Reading a minibinder's interface with a Leptospira MazG domain

The target is a MazG nucleotide pyrophosphohydrolase domain protein from Leptospira weilii, possibly just one domain of the full protein. The site is mostly helical, with hydrophobic side chains lying among charged and polar ones.

Target sequence: MIPNEVFEKIILERIRQESLREEGKFKYTAATPCLREELKLSILVEEVGEVAKCLNESQHGTHALEKELIQIMAVCLAWLESDSFR

The starting binder has 93 residues: QFRNRNSLRLVVRYFARRLRRAAGQKDERAASRELRAIVDSALTYLGVIVGSEDPEAFREFESEARRALDSKDPREGMRRFRRALLEFLRRVA

This is the structural model for those sequences.
């Protein structure tokens, strides 16, 4: 069974990313209205690249890998919440 | 769990911020759509974080949140939902 702690981390990361957009640090998230699907994919692929980098370097400890996977999940959550599926 | 309470505060603050932004929208249909999106997300996120730890409080919150969506005036719906959020936070914090 997946711990509630993991789902909580995904939700908090989703909120963190959206707050960065609100602050102007990001132009958009995958939840941004009217965003092209290709741009949402680009956001996701960038995070997948961070996982690959993490695994290819000596910094592949459990915390680093978990952090990158949580970020991937938060992008997916934003995309599923977007106008693509409403 | 003290981390759980901090997470609860962060989630509630996030939705309060989204509500303020939605209340500033002049288009009533857009305001109504945003309110529905906020309620759906809040029920999901708060259900994950605290729903199993205080199911009665969550059920009461869910009932009030969904009644806010029944308001003909989305501004009244937003006020009711904000009150439900604050009552929920007060009860479980």
């Amino acid at each position: 069974m997946i711990p509630n702690e993991v789902f909580e981390k995904i939700i908090l990361e989703r909120i963190r990313q959206e707050s960065l957009r609100e602050e102007g640090k990001f132009k958009y998230t995958a939840a941004t209205p009217c965003l092209r699907e290709e741009l949402k994919l680009s956001i996701l692929v960038e995070e997948v690249g961070e996982v690959a980098k993490c695994l290819n370097e000596s910094q592949h400890g459990t915390h680093a890998l978990e952090k990158e996977l949580i970020q991937i999940m938060a992008v997916c959550l934003a995309w599923l919440e977007s106008d693509s599926f409403r | 769990q003290f981390r759980n309470r901090n997470s609860l505060r962060l989630v509630v603050r996030y939705f309060a911020r989204r509500l303020r932004r939605a209340a500033g929208q002049k288009d009533e249909r857009a305001a109504s759509r945003e309110l529905r999106a906020i309620v759906d997300s809040a029920l999901t996120y708060l259900g994950v974080i605290v729903g199993s730890e205080d199911p009665e409080a969550f059920r009461e919150f869910e009932s009030e949140a969904r009644r806010a969506l029944d308001s003909k005036d989305p501004r009244e719906g937003m006020r009711r939902f904000r009150r439900a959020l604050l009552e929920f936070l007060r009860r479980v914090a």

The binder meets the site mainly with two helices. On helix 1, S7, L10, V11 and Y14 lie along target E8, L12, I15 and E18, while R17 and R21 reach target E22. On helix 2, Y45 and V48 cover a patch formed by target F7, I11, I15, L77 and E81.

All structures and binding outcomes here come from a model, and none has been measured. Each design makes one or more swaps in the parent, the best binder so far, and is compared with it. Swaps always refer to binder residues.

What does R20K, on helix 1, do to the starting binder?

Prediction: The swap is neutral, and the parent stays. Neither arginine nor lysine holds a steady contact with the target here. Elsewhere, binder R3 loses its salt bridge to target E5 at no apparent cost, which suggests that this loop contact matters little.

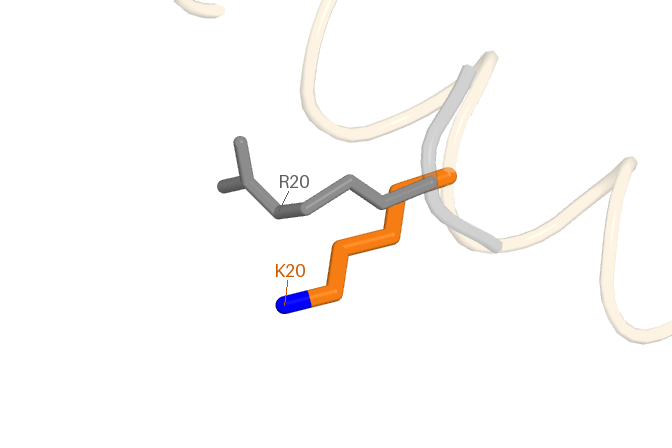
R20K is shown with the old side chain in gray and the new one in orange; target residues, blue in these close-ups, are too distant to be drawn. In every panel, a dashed line is a polar contact in that particular model; some don't hold up in repeat predictions, and the text doesn't count them.

How does the binder respond to Y45P, on helix 2?

Prediction: Computed binding goes down sharply, and the swap is dropped. Tyrosine packs against target I11, I15, L77 and E81 and hydrogen-bonds to E81. With proline, the model finds no reliable pose. Proline removes the ring and hydroxyl and also tends to disrupt helices, so either effect could be responsible.

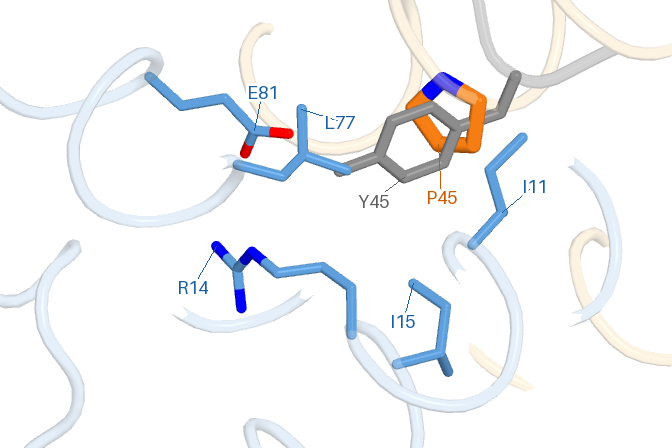
Y45P is shown beside target I11, R14, I15, L77 and E81.

What happens when Y14K, R17H, Y45F and V48A are made together?

Prediction: The design is far inferior by the score and is set aside. In the parent, Y14 rests on target I15 and E18, R17 bonds to target S19 and E22, and Y45 and V48 share target I11. The new binder cannot be placed with confidence. Phenylalanine lacks only tyrosine's hydroxyl, but the accompanying swaps prevent us from reading that group's worth.

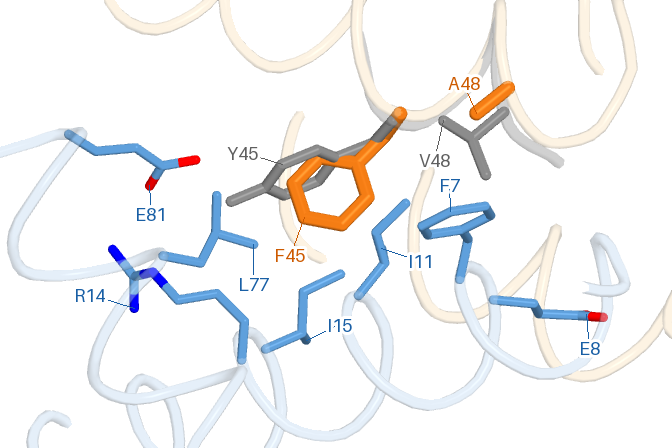
Y45F and V48A are overlaid on the parent's pose near target F7, I11, I15, L77 and E81.

How does the combination Y14G, R17E, Y45S and I49F compare?

Prediction: It is much less likely to bind, by the model, and is not kept. The binder adopts a different pose. G14 only grazes target I15, E17 has no steady partner, and S45 retains just target I11. Binder I49 had brushed target E8 and I11, whereas F49 packs against target F7, I10, I11 and L77. That new packing apparently cannot offset the losses, though no single swap can be blamed.

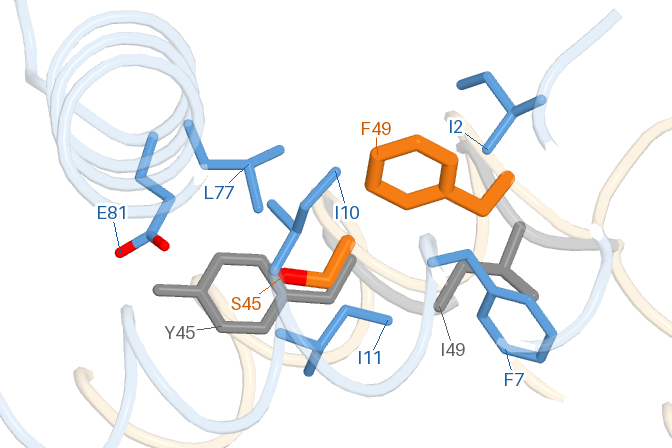
Y45S and I49F are shown near target F7, I10, I11 and L77, with the two binders superimposed.

What follows from R3H, Y14W, R21Y and Y45A?

Prediction: The set is predicted to be strongly deleterious, so the parent remains. It removes the arginines that pair with target E5 and E22, enlarges the ring beside target I15, and cuts position 45 to a methyl group. No dependable pose emerges. Losing Y45 is a plausible cause, but it is not isolated here.

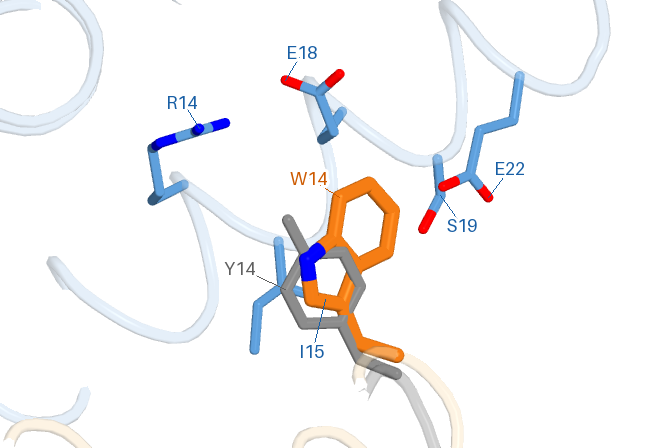
Y14W is overlaid on the parent's pose near target I15, E18, S19 and E22.

What does Y45Q do on its own?

Prediction: Computed binding falls steeply, and the swap is discarded. Glutamine suits a helix and can donate a hydrogen bond, yet the model cannot settle on a complex. Helix disruption is therefore unlikely to be the whole story at this position. Tyrosine's broad ring against target I11, I15 and L77 probably matters.

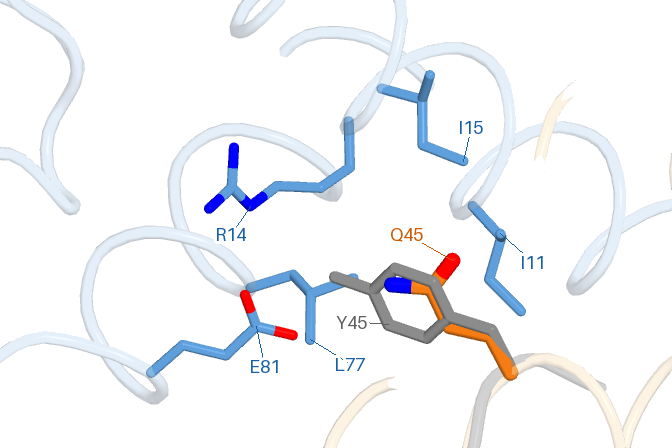
Y45Q is overlaid on the parent's pose near target I11, I15, L77 and E81.

How does S7A, on helix 1, fare?

Prediction: The design is level with the parent by the score and does not replace it. Alanine keeps the packing against target L12 but loses serine's hydrogen bond to target E8. That bond may be worth little, or alanine's preference for helices may compensate.

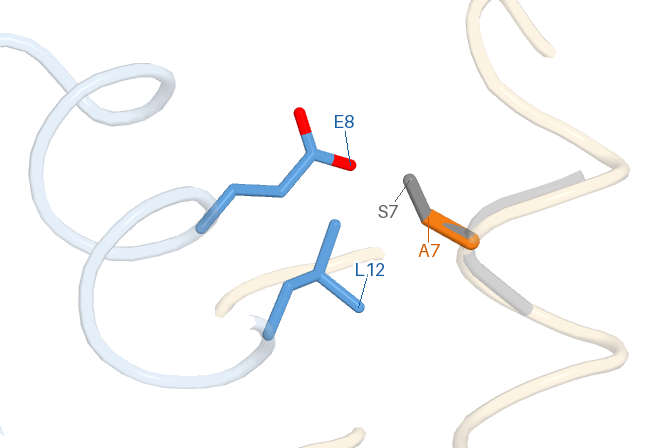
S7A is shown beside target E8 and L12.

What is the effect of A37K, on helix 2?

Prediction: Computed binding is essentially unchanged, and alanine stays. It only brushes target R86, and lysine makes no steady contact at all. A flexible, positive side chain has little reason to approach an arginine and can presumably turn toward solvent.

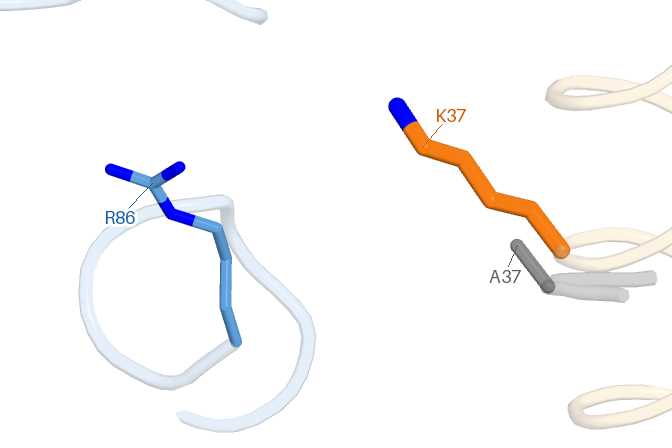
A37K is shown beside target R86.

What comes of R17Y, on helix 1?

Prediction: This binder is far less likely to bind, by the model, and the parent stands. Arginine hydrogen-bonds to target S19 and forms a salt bridge with target E22. Tyrosine merely lies against E22. The loss suggests that this spot needs charge and hydrogen bonding, which bulk cannot replace.

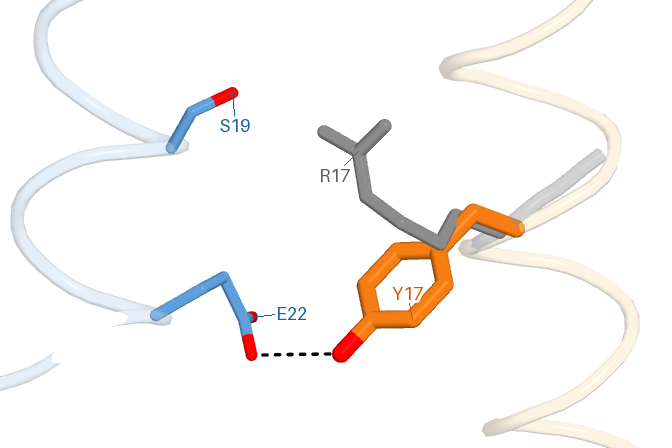
R17Y is shown beside target S19 and E22.

What does S41D, on helix 2, change?

Prediction: The swap is predicted to be beneficial, and this design becomes the parent. Serine only skims target E81, while aspartate forms a salt bridge with target R86. That pairing seems to outweigh the like charges now close together: binder D41 with target E81, and binder R18 with target R86. Binder R3 again loses its bridge to target E5.

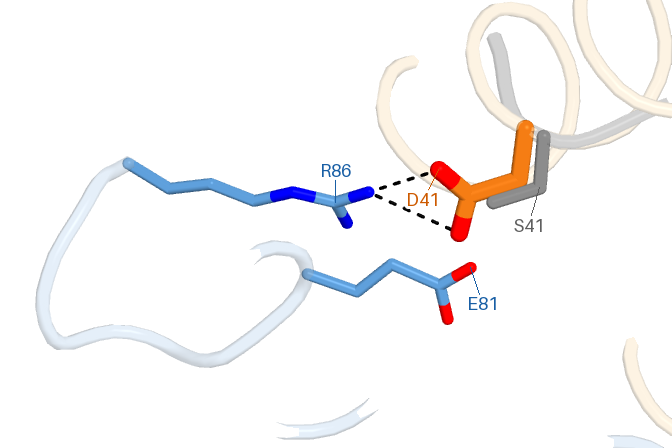
S41D is shown beside target E81 and R86.

With D41 in place, how does A37N perform?

Prediction: Computed binding goes up, and N37 is carried forward. Asparagine packs against target R86, which alanine hardly reaches. One helical turn from D41, it plausibly helps hold the same arginine, without the positive charge that lysine brought.

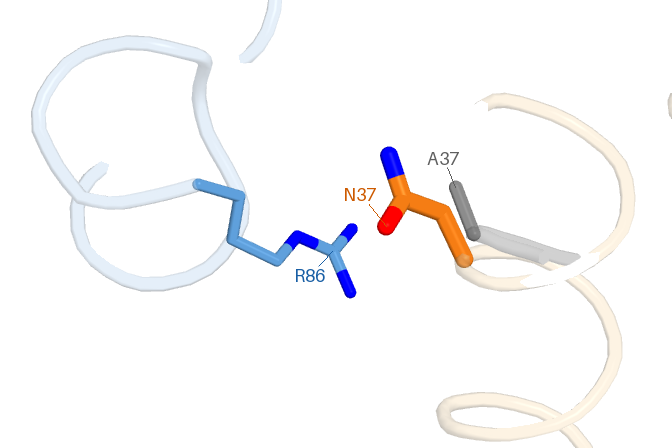
A37N is shown beside target R86.

What happens with F2V, L10I, L69A and A93V together?

Prediction: The design is superior by the score, and the new parent keeps all four swaps. On helix 1, L10 packs against target L12, and I10 reaches target I15 as well. Positions 2 and 93, in loops, and 69, on helix 3, have no steady target contact before or after. The wider hydrophobic contact is a reasonable explanation, but the other swaps could act through the binder's fold, so the credit stays with the group.

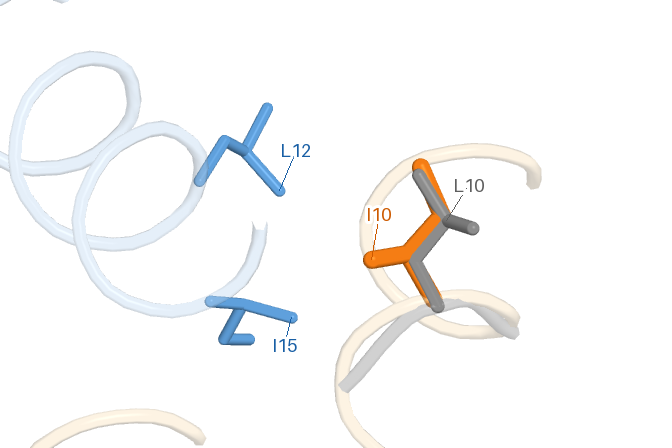
L10I is shown beside target L12 and I15.

How does this parent respond to Y45M?

Prediction: The swap is predicted to be severely deleterious and is dropped. Methionine is hydrophobic, but it has neither tyrosine's flat ring for target I11, I15 and L77 nor its hydroxyl for target E81. The model gives no trustworthy pose. Together with Y45Q, this suggests that neither a polar nor a greasy flexible chain is enough.

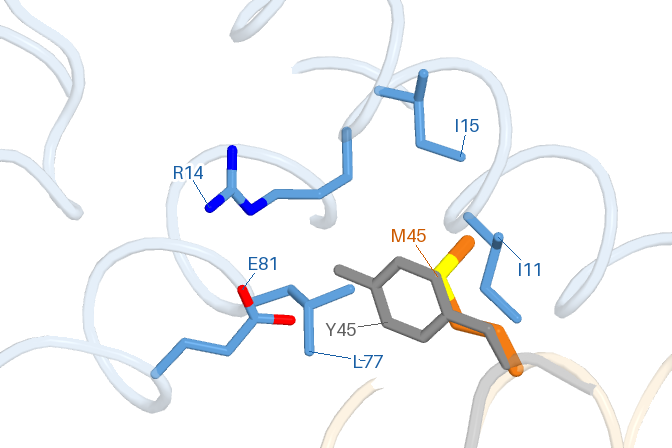
Y45M is overlaid on the parent's pose near target I11, I15, L77 and E81.

What difference does N37L make?

Prediction: The swap is neutral, so N37 stays. Leucine also packs against target R86. Binder R33 gains a hydrogen bond to that residue's backbone, while binder D41 stops packing against target E81. Contact with R86 may matter more here than asparagine's amide does.

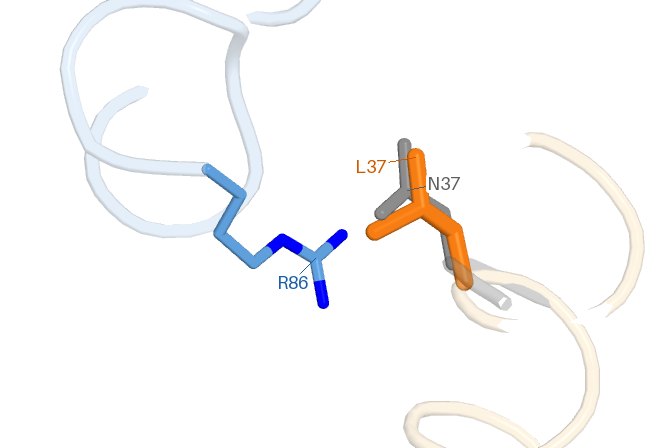
N37L is shown beside target R86.

How does I49V, on helix 2, compare with the parent?

Prediction: Computed binding goes down by a wide margin, and isoleucine is retained. I49 packs against target E8, and with valine, just one carbon smaller, the binder has no convincing placement. That modest contact does not readily explain so large a loss.

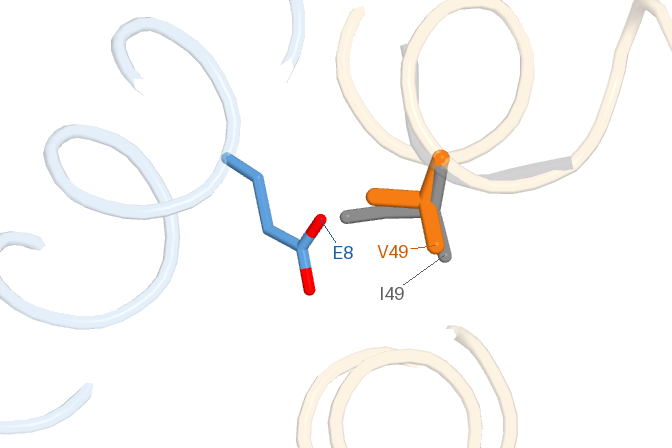
I49V is overlaid on the parent's pose near target E8.

What do R13E, K26R, N37Y and M78I do as a set?

Prediction: The design is about as likely to bind as the parent, by the model, and is not adopted. Y37 keeps the packing against target R86 and adds a hydrogen bond to its backbone, while binder D41 loses its packing against target E81. Positions 13 (helix 1), 26 (a loop) and 78 (helix 4) stay out of steady contact. Position 37 seems accommodating, although effects within the set could cancel.

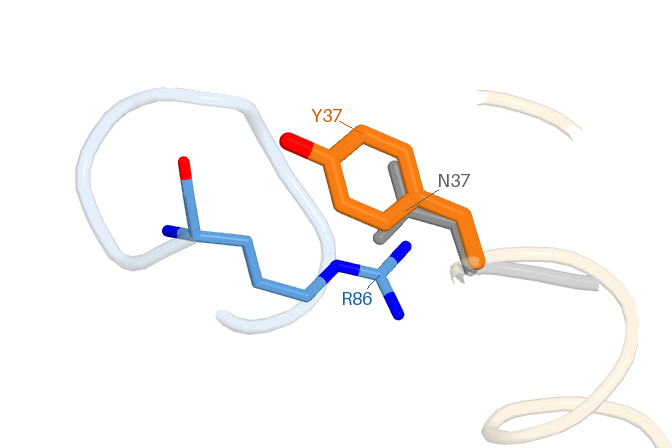
N37Y is shown beside target R86.

What is the outcome of S7R, R18N, D41M and Y45I?

Prediction: The design is greatly inferior by the score, and the parent is kept. R18N removes a like charge near target R86, but D41M removes the acid that pairs with it. S7R puts a long side chain beside target E8 and L12, and Y45I takes the ring away from target I11, I15 and L77. The pose becomes uncertain, as with the single swaps at position 45, though all four may contribute.

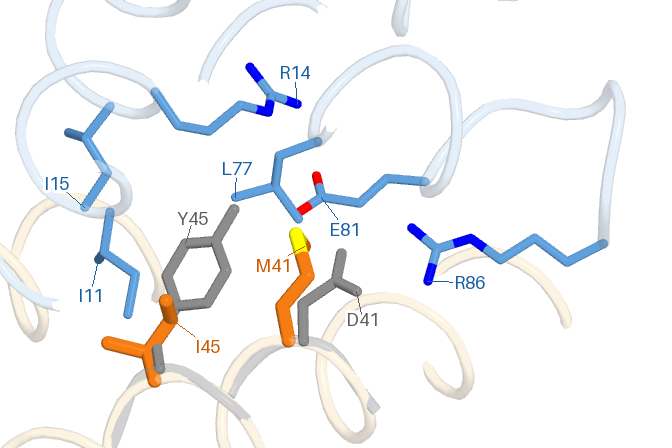
Y45I and D41M are overlaid on the parent's pose near target I11, I15, L77, E81 and R86.

What does V48T, on helix 2, do?

Prediction: The binder becomes much less likely to bind, by the model, so valine stays. V48 packs against target F7 and I11, and its backbone hydrogen-bonds to target N4. Threonine has nearly the same shape, with a hydroxyl replacing a methyl, yet yields no reliable pose. Burying a polar group against this hydrophobic patch is the likely cost.

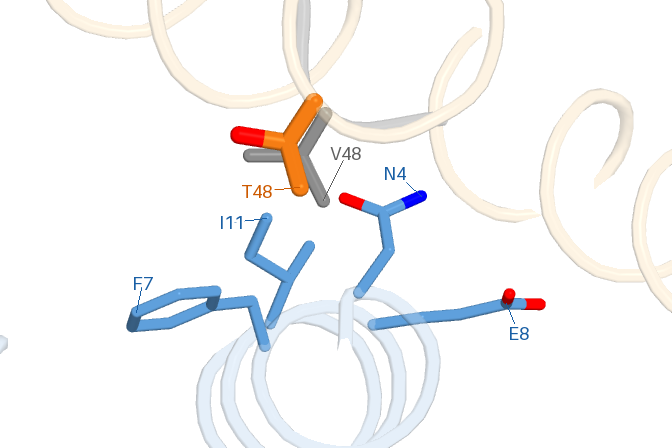
V48T is overlaid on the parent's pose near target N4, F7 and I11.

How do Y14L, R21A, N37L and D41E fare together?

Prediction: Computed binding drops heavily, and the set is not kept. The swaps remove the ring lying on target I15 and E18, delete binder R21's salt bridge to target E22, and lengthen the acid facing target R86. The model cannot place the binder with any assurance. N37L alone is neutral, so suspicion falls on the other three, singly or in combination.

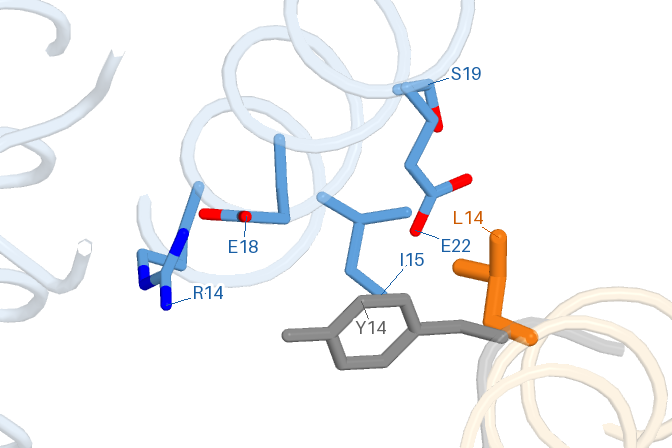
Y14L is overlaid on the parent's pose near target I15, E18, S19 and E22.

The best design overall carries S41D, A37N and the group F2V, L10I, L69A and A93V. It is far superior to the starting binder by the score, and its predicted interface is confident.

Final sequence: QVRNRNSLRIVVRYFARRLRRAAGQKDERAASRELRNIVDDALTYLGVIVGSEDPEAFREFESEARRAADSKDPREGMRRFRRALLEFLRRVV

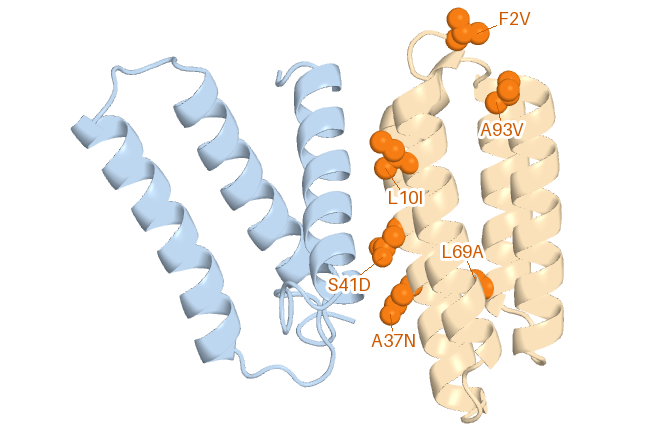
The final complex is shown with the target in pale blue, the binder in pale orange and the side chains that differ from the start as orange spheres.

For this target, the predictions favor a firm anchor on helix 2. Tyrosine at binder position 45 covers target I11, I15 and L77 while bonding to E81, and every design that replaces it scores far lower. Next to it, the model prefers nonpolar valine at 48, against target F7 and I11, and isoleucine over valine at 49. Toward target R86, it favors aspartate at 41 and an uncharged side chain at 37 that can reach the arginine, with asparagine and leucine doing about equally well.

On helix 1, the predictions favor arginine at 17 for target S19 and E22. The best design also uses I10, V11 and Y14 along target L12 and I15, and binder R21 against target E22, though none of these is tested alone. Position 7 accepts serine or alanine, and position 20 arginine or lysine. The changes to avoid, by the model, are replacing Y45, making position 48 polar, shortening I49 and giving up the charge and hydrogen bonding of R17.